# Designing a minibinder against a radical SAM protein

The target is a radical SAM core domain-containing protein from Bacteriovoracales.

Target sequence: MIPSELSWKDSFKNGLRSIEQVNQFFNISLKEMHFDNLIPLHLAYRIKEQGLDGILAKQFLPSNEEIADHQEDGLNDPIGDQNFSRPGQIIHRYKNRALFLPTTVCPVVCRYCFRKNELSNNDEIFKSDFQKTLEYFENHPEIEEIIFSGGDPLMLSNEKLESYLNSFSKIKHIKYIRLHSRTPISLPQRIDTGLTEVLKKYANTFETLSIAIHVNHKEEIDADVTAAMARLREIQSLNLLSQTVLLKGINDCPNILEDLFKKINRLGIRPYYLHHPDKVKGGMHFQLDIKAGRIIYANLRDKLPGWLIPQYVLDIPGGYGKTPLFNPEALEFSGVLINYKSQQIKL

Starting binder, a helical design of 86 residues: MSEAEFEAELDAFIDQLLDDDDLMRYLQNREDLRYVYRQIRDYVAEHPDASDEELFQLVRRLFRERGYTRLNSRFIDRMVAHIRSR

This is the structural model for those sequences.
């Protein structure tokens, strides 16, 4: 099957979702496990081409490490932001911005992500109530930025995404829109002309429209991804940022991160966040201790222009927010962080 | 019905889910989808006089037994309608 002939919907529809499908496609013998799987079909072919010991397989292919005994130290929901849920599929933790969760659909399930810990049979019905969404944002003038997240907002149809953006553009105090997406990397065929036309219109409508692209290694960027980024880059007013997760065995090396940030910069993407990995059940084998992460980050500060170095952050478990993790005065981690409300949090 | 015929029918139902942004999520666990679809298909064949409400509640019960707490009612209605159109 030739990946370039598949539509993005066909690639998603025919993606590998069961261990049986994974085993058959790759000719391997993984044990059944309780984690969700989703590998869109063209990405499955890329994994096969790169090899089962490659960077793509380590991130997207299930492995028996996910059921090893040390995984019991991980959490099913390490972020803990449900206390900030509001009517209309909104999470409002910070004063000046809120998440809008229009969909739960993702193009892929990464092995380090908490979504693989959600048994699909335990899913809550995702009920769209956009009238309540509009009422909330209209009644909260302190909110300047709407962040599309949830699943992946680029899995929305062009028509639905446009409808949401149009509605939000009528709220005077909303100045910034940010889309969190892994789709440009995992399903680059999604970046079609219809989508770029919508993005172009609204990048000129809001004060800023950004896409924060989740990318972890330069080997995730092939010819199709490069072409997709070129299409996005033609939109001069569109802001392209990156989010990268520090992952043991993937990119836990200063040279690898240097190469990544230089490569995405050549594609018009500015490094924005480097996330310390969440302690996710089934993903603990990607974990680093904080001292190790600080050492890696300190080396990056010496290797790159300052504006190519993302902010190194941790989402503090328990809903305490995202906070800078690097301490220039101490590489050792004291066990205490200061969050955005100046609270001292013991980890 | 042959396994090939069942898979084709289910595939056509999946295409309907792909065309609805709110329903695409139900492709996430295809094994649960296949299981429940087969149970309802078999039930309709044996109880052609079952009401749509009866089928709706059966779909909901079968998914609940597999750990789902809530389902989009339009997803259930689509499944029932698709099965009855066969």
């Amino acid at each position: 099957m030739i990946p370039s002939e598949l539509s993005w919907k066909d690639s998603f529809k025919n993606g590998l979702r069961s261990i049986e499908q994974v085993n058959q496609f790759f000719n391997i013998s993984l044990k059944e496990m309780h984690f969700d799987n989703l590998i869109p079909l063209h990405l499955a072919y890329r994994i096969k081409e790169q090899g089962l010991d490659g960077i793509l397989a380590k991130q997207f292919l299930p492995s028996n490490e996910e059921i090893a005994d040390h995984q019991e130290d991980g959490l099913n929901d390490p972020i803990g932001d449900q206390n900030f849920s509001r009517p209309g599929q909104i999470i409002h933790r910070y004063k000046n911005r809120a998440l809008f969760l229009p969909t739960t659909v993702c193009p892929v399930v990464c092995r380090y992500c908490f979504r693989k810990n959600e048994l699909s049979n335990n899913d809550e019905i995702f009920k769209s109530d956009f009238q309540k969404t509009l009422e909330y944002f209209e009644n909260h003038p302190e909110i300047e930025e709407i962040i599309f997240s949830g699943g992946d907002p680029l899995m929305l149809s062009n028509e639905k995404l446009e409808s949401y953006l149009n509605s939000f553009s009528k709220i005077k105090h909303i100045k910034y829109i940010r889309l969190h997406s892994r789709t440009p990397i995992s399903l680059p065929q999604r970046i079609d002309t219809g989508l770029t036309e919508v993005l172009k219109k609204y990048a000129n409508t809001f004060e800023t429209l950004s896409i924060a692209i989740h990318v972890n290694h330069k080997e995730e960027i092939d010819a199709d991804v490069t072409a997709a980024m070129a299409r996005l880059r033609e939109i001069q007013s569109l802001n392209l940022l990156s989010q990268t997760v520090l992952l043991k065995g993937i990119n836990d090396c200063p040279n690898i991160l240097e190469d990544l940030f230089k490569k995405i910069n050549r594609l018009g993407i500015r490094p924005y966040y480097l996330h310390h990995p969440d302690k996710v059940k089934g993903g603990m084998h990607f974990q680093l201790d904080i001292k190790a992460g600080r050492i890696i980050y300190a080396n990056l500060r010496d290797k790159l222009p300052g504006w190519l170095i993302p902010q190194y952050v941790l989402d503090i478990p328990g809903g305490y927010g995202k906070t800078p993790l690097f301490n220039p005065e101490a590489l050792e981690f004291s066990g205490v962080l200061i969050n955005y409300k100046s609270q001292q949090i013991k980890l | 019905m042959s396994e090939a015929e069942f898979e084709a029918e289910l595939d056509a139902f999946i295409d309907q889910l792909l065309d609805d942004d709110d329903l695409m999520r139900y492709l996430q666990n295809r094994e649960d989808l296949r299981y429940v679809y087969r149970q309802i298909r078999d039930y309709v064949a044996e109880h052609p006089d079952a009401s749509d409400e009866e089928l709706f509640q059966l779909v909901r019960r079968l998914f609940r037994e597999r750990g789902y707490t809530r389902l989009n009612s339009r997803f259930i209605d689509r499944m029932v309608a698709h099965i009855r159109s066969r």

The site on the target includes a basic stretch (Lys9, Lys13, Arg17), the hydrophobic Phe12 and Val105, the polar Thr104 and Ser157, and a partly acidic segment from Leu119 to Ser128. All structures and outcomes here are computed predictions, with no binding measured. Each trial mutates the binder and is compared with the reference, the best design so far.

## The binder's loops and second helix

Trial 1 puts histidine in place of Asn29, and predicted affinity rises. The asparagine, in the loop after helix 2, has no lasting contact with the target, whereas histidine rests against target Ser120. The larger ring plausibly reaches surface that the amide misses. His29 joins the reference.

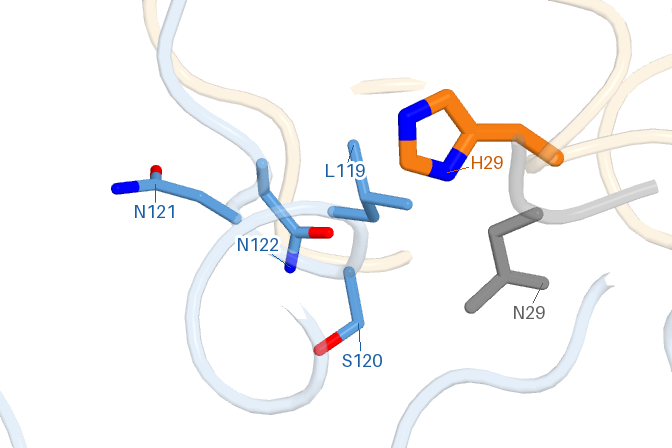
Histidine (orange) in place of Asn29 (gray), with target Leu119, Ser120, Asn121 and Asn122 in blue. Dashes in these pictures mark polar contacts in a single prediction; the description keeps to bonds found in a majority of the models.

Trial 2 combines serine in place of Asp22, isoleucine in place of Met24 and tyrosine in place of Leu71. Predicted affinity falls sharply, and the variant cannot be reliably placed on the target. In the reference, Met24 of helix 2 lies against target Phe12 and Val105, while the other two residues only graze the surface. Branched isoleucine may fit that patch less well than flexible methionine, but no mutation is isolated here.

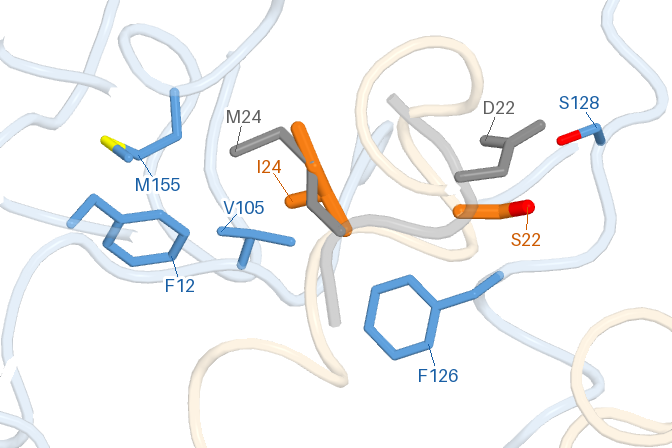
Isoleucine in place of Met24 and serine in place of Asp22, with target Phe12, Val105, Phe126 and Ser128.

With arginine in place of Tyr68, trial 3 has higher predicted affinity. This loop position trades contact with target Asn122 for packing and a salt bridge with target Asp123, and binder Arg70 gains a backbone hydrogen bond to target Ile125. A positive side chain appears to suit this acidic segment. Arg68 is carried forward.

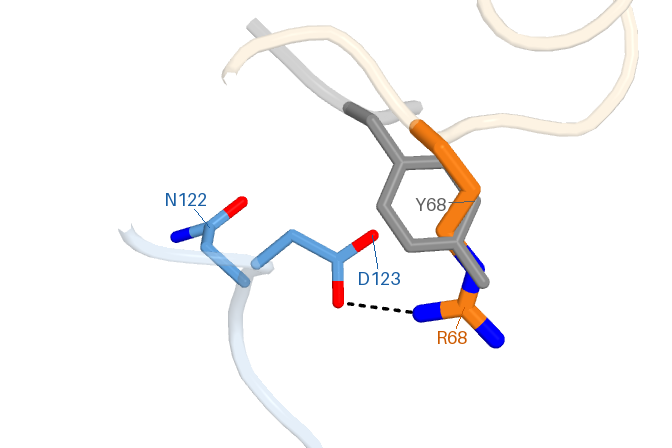
Arginine in place of Tyr68, with target Asn122 and Asp123.

Trial 4 tests asparagine in place of Gln28, and predicted affinity is much lower. From the end of helix 2, glutamine leans on target Arg17 and hydrogen-bonds to the backbone of target Asn37. Asparagine, one methylene shorter, only brushes target Thr104 and Leu119. In this background it seems to give up the old partners without securing new ones.

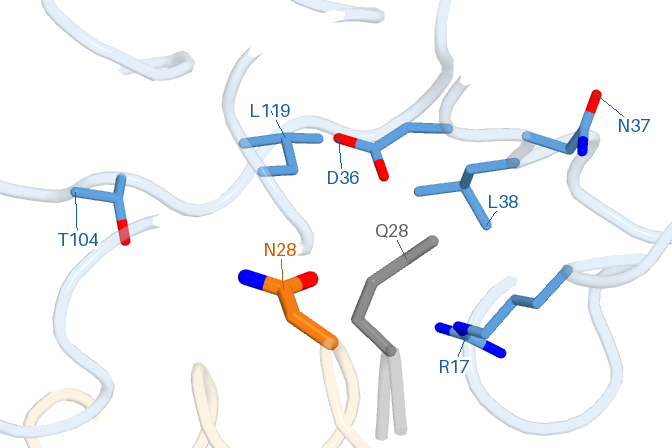
Asparagine in place of Gln28, with target Arg17, Asn37, Thr104 and Leu119.

Glutamine in place of Arg25, in trial 5, lowers predicted affinity. The arginine on helix 2 hydrogen-bonds to target Thr104 and the backbone of target Glu124. Glutamine turns instead to target Phe126, packing there and bonding to its backbone. The salt bridge from binder Arg68 also disappears, so the cost may extend beyond the mutated position.

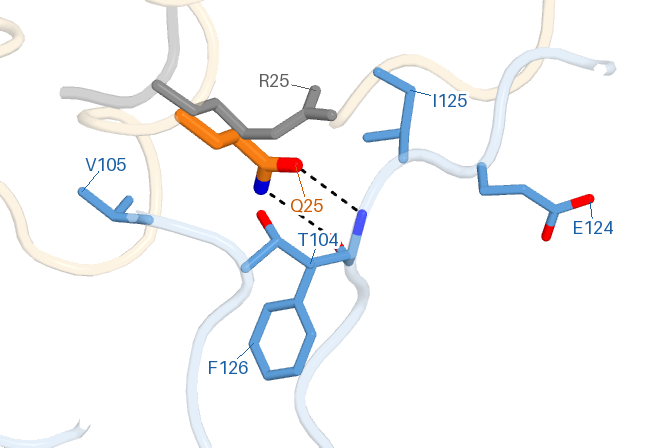
Glutamine in place of Arg25, with target Thr104, Glu124 and Phe126.

Trial 6 brings together glutamate in place of Asp19, glutamine in place of Arg25 and histidine in place of Tyr26. Predicted affinity falls. Glu19 preserves the salt bridge to target Lys9, and neither residue at position 26 engages the target steadily. Gln25 keeps a hydrogen bond to target Thr104 but lacks the one to target Glu124, and trial 5 makes it the likeliest cause.

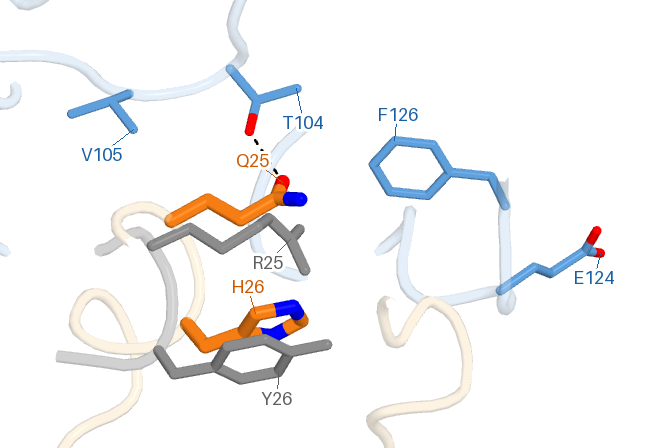
Glutamine in place of Arg25 and histidine in place of Tyr26, with target Thr104, Val105, Glu124 and Phe126.

## The target's charged patches

In trial 7, phenylalanine stands in place of Asp15, and predicted affinity falls steeply. The aspartate on helix 1 forms a salt bridge with target Lys13, which an uncharged ring cannot do. That loss is a reasonable explanation, though the variant yields no trustworthy complex to inspect.

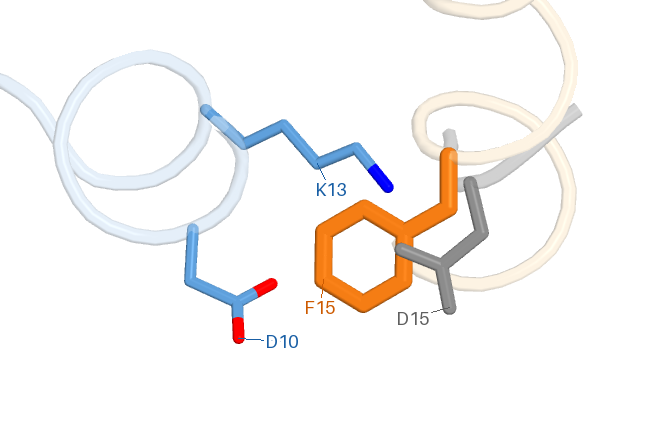
Phenylalanine in place of Asp15, with target Asp10 and Lys13.

Trial 8, glycine in place of Arg70, leaves predicted affinity about level. The loop loses its salt bridge to target Glu124 and its packing and backbone bond with target Ile125, while binder Arg68 lets go of target Asp123. The contacts do not explain why so little changes, but the result suggests that these salt bridges are dispensable. The reference keeps Arg70.

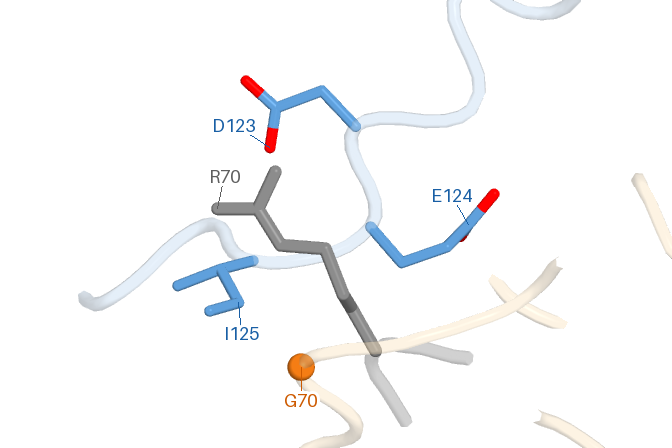
Glycine in place of Arg70, with target Asp123, Glu124 and Ile125.

## Around target Thr104, Arg17 and Ser157

Trial 9 has glutamine in place of Arg25, asparagine in place of Gln28 and tyrosine in place of Arg30. Predicted affinity rises. Gln25 and Asn28 both hydrogen-bond to the side chain and backbone of target Thr104, and Gln25 also nestles against target Thr104 and Val105. On helix 3, Tyr30 lies against target Arg17, where arginine had bonded to the backbone of target Lys13.

Each amide mutation lowers predicted affinity alone, so context matters. The two may cooperate around the threonine, and tyrosine may relieve repulsion near the target's basic stretch, but their shares cannot be separated. All three enter the reference.

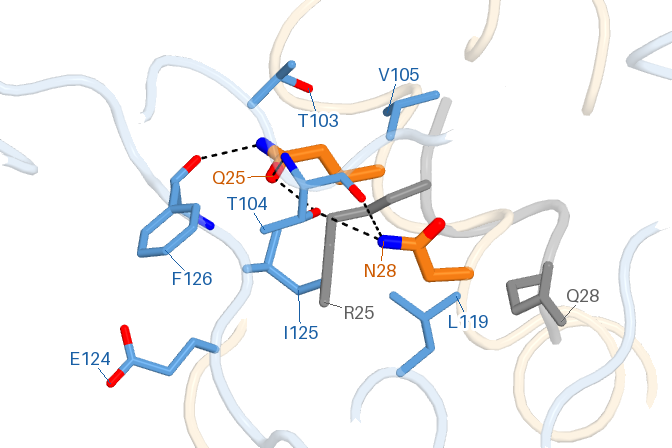
Glutamine in place of Arg25 and asparagine in place of Gln28, with target Thr103, Thr104, Val105 and Leu119.

With tyrosine in place of Leu27 in trial 10, predicted affinity is far lower. The leucine on helix 2 only skims target Phe12 and Arg17. Tyrosine presses against both and against target Lys13, adding hydrogen bonds to the two basic residues. These richer contacts do not account for the loss; crowding or the cost of burying a hydroxyl might.

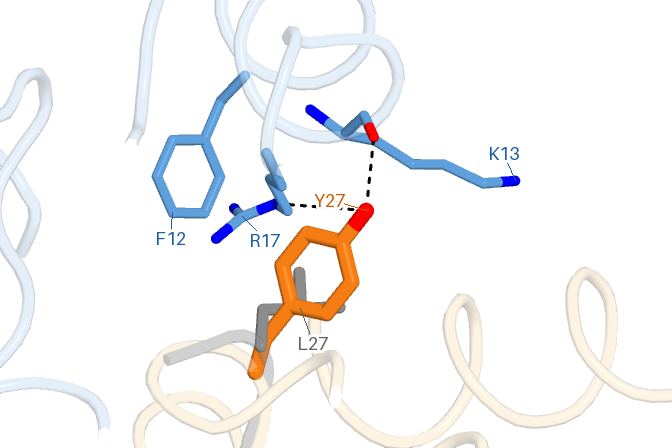
Tyrosine in place of Leu27, with target Phe12, Lys13 and Arg17.

Trial 11 sets glutamate in place of Asp11, glutamate in place of Asp21 and arginine in place of Tyr30. Predicted affinity falls heavily, and no dependable binding arrangement emerges. In the reference, Asp11 pairs with target Lys13, Asp21 hydrogen-bonds to target Ser157, and Tyr30 meets target Arg17. Longer acids could spoil the geometry despite keeping the charge, although removing the tyrosine could also be responsible.

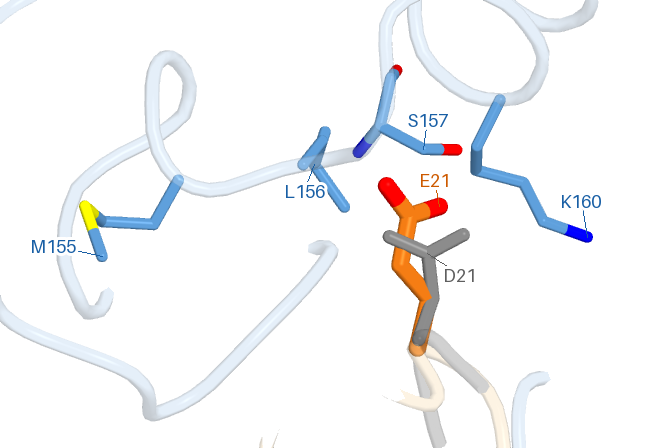
Glutamate in place of Asp21, overlaid on the earlier design's pose, with target Met155, Leu156, Ser157 and Lys160.

Arginine in place of Gln25, phenylalanine in place of Tyr30 and histidine in place of Arg68 give trial 12 a lower predicted affinity. Phe30 still meets target Arg17. Arg25 bonds to target Thr104 and touches target Phe126, but lacks glutamine's bond to the threonine backbone, and binder Asn28 loses a bond to that threonine too. His68 forfeits arginine's bonds to the backbone of target Ser120 and Asn122. Either weakened network could contribute.

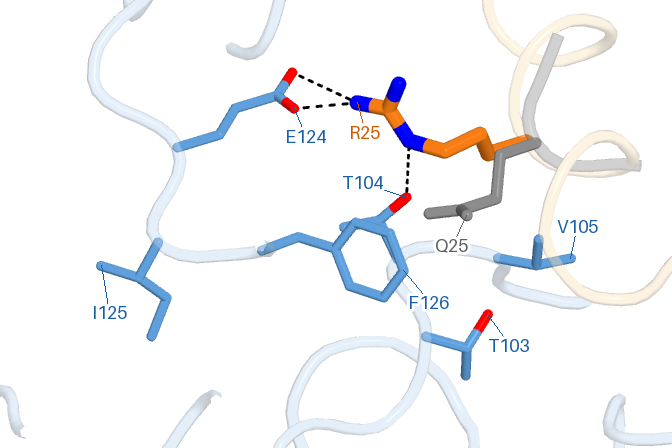
Arginine in place of Gln25, with target Thr104, Val105 and Phe126.

Trial 13 puts histidine in place of Tyr26, and predicted affinity hardly moves. Since trial 9, this helix 2 position has rested on target Ile125, and either ring makes that contact. Tyr26 stays.

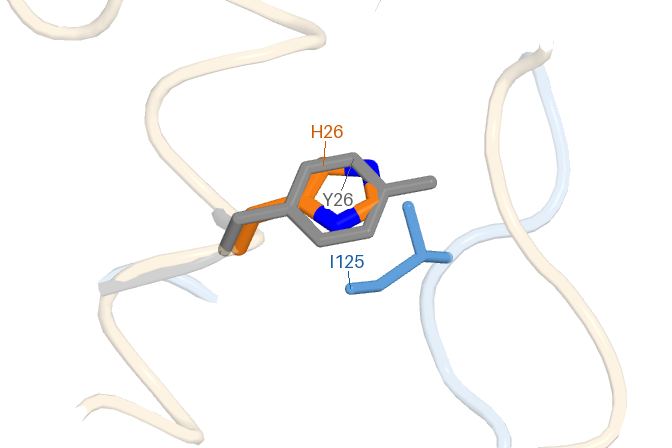
Histidine in place of Tyr26, with target Ile125.

For trial 14, leucine goes in place of Asp21, and predicted affinity is much lower. From the loop after helix 1, aspartate hydrogen-bonds to the side chain and backbone of target Ser157 and lies beside target Lys160. Leucine's side chain cannot form such bonds and finds no stable partner. The binder shifts, and its Asp11 and Ile14 lose target Lys13, suggesting that Asp21 helps to position the whole interface.

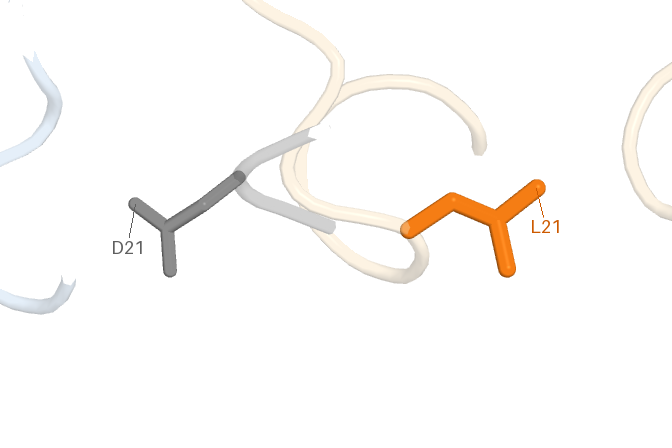
Leucine in place of Asp21, with the old binder overlaid on the new pose.

## The binder's first and fourth helices

Trial 15 tests glutamate in place of Asp19; predicted affinity is essentially unchanged. The salt bridge from helix 1 to target Lys9 disappears, so it probably contributes little. The reference retains aspartate.

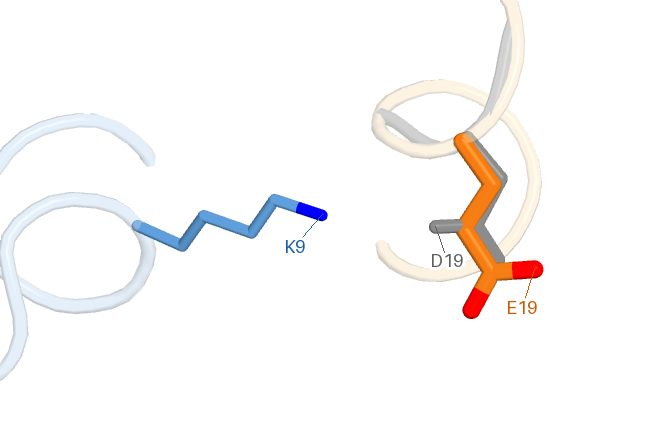
Glutamate in place of Asp19, with target Lys9.

With methionine in place of Leu18, predicted affinity holds steady in trial 16. Both hydrophobic side chains cover target Phe12 and Lys13, and methionine also reaches target Lys9 without evident benefit. Leu18 is kept.

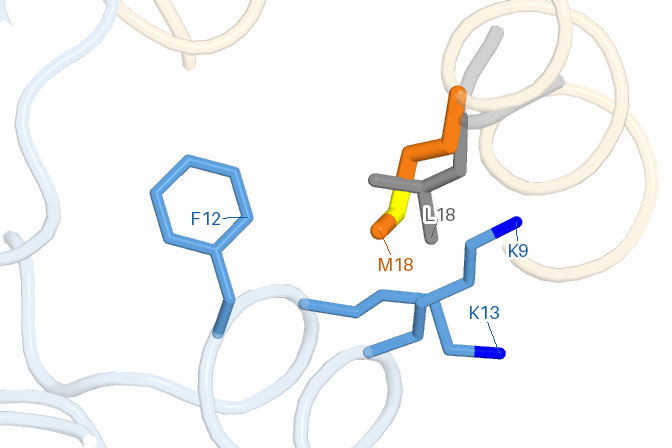
Methionine in place of Leu18, with target Lys9, Phe12 and Lys13.

Trial 17 introduces tyrosine in place of Phe56, and predicted affinity stays about the same. Neither residue at this helix 4 position makes sustained contact with the target, which fits the result. The mutation is not adopted.

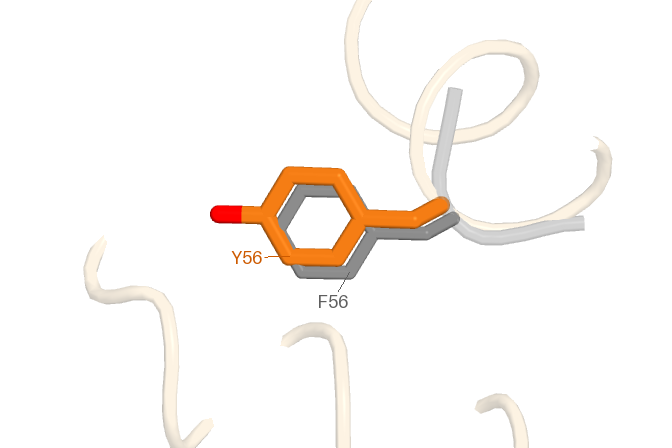
Tyrosine in place of the binder's Phe56.

## The interface as a whole

The best design is that of trial 9, carrying Gln25, Asn28, His29, Tyr30 and Arg68. Its predicted affinity is far higher than that of the starting binder, and its interface is modelled with confidence.

Final sequence: MSEAEFEAELDAFIDQLLDDDDLMQYLNHYEDLRYVYRQIRDYVAEHPDASDEELFQLVRRLFRERGRTRLNSRFIDRMVAHIRSR

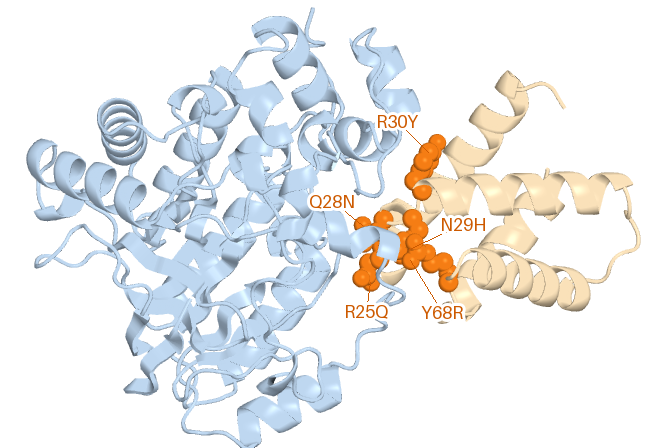
The final complex, with the target pale blue, the binder pale orange and side chains that differ from the start as orange spheres.

The predictions favor an acidic face on binder helix 1, especially Asp15 opposite target Lys13, and an aspartate at binder position 21 to hydrogen-bond with target Ser157. Target Phe12 is covered by hydrophobic side chains: leucine or methionine at position 18, and methionine at 24. Glutamine at 25 and asparagine at 28 are favored around target Thr104 when they come together with tyrosine at 30 against target Arg17. Histidine at 29 and arginine at 68 suit the segment beginning at target Leu119, where both bond to the backbone in the final model.

Binder positions 19, 26, 56 and 70 tolerate the substitutions tried. The predictions argue against hydrophobic replacements for Asp15 or Asp21, against a bulky tyrosine at 27, and against introducing either Gln25 or Asn28 on its own.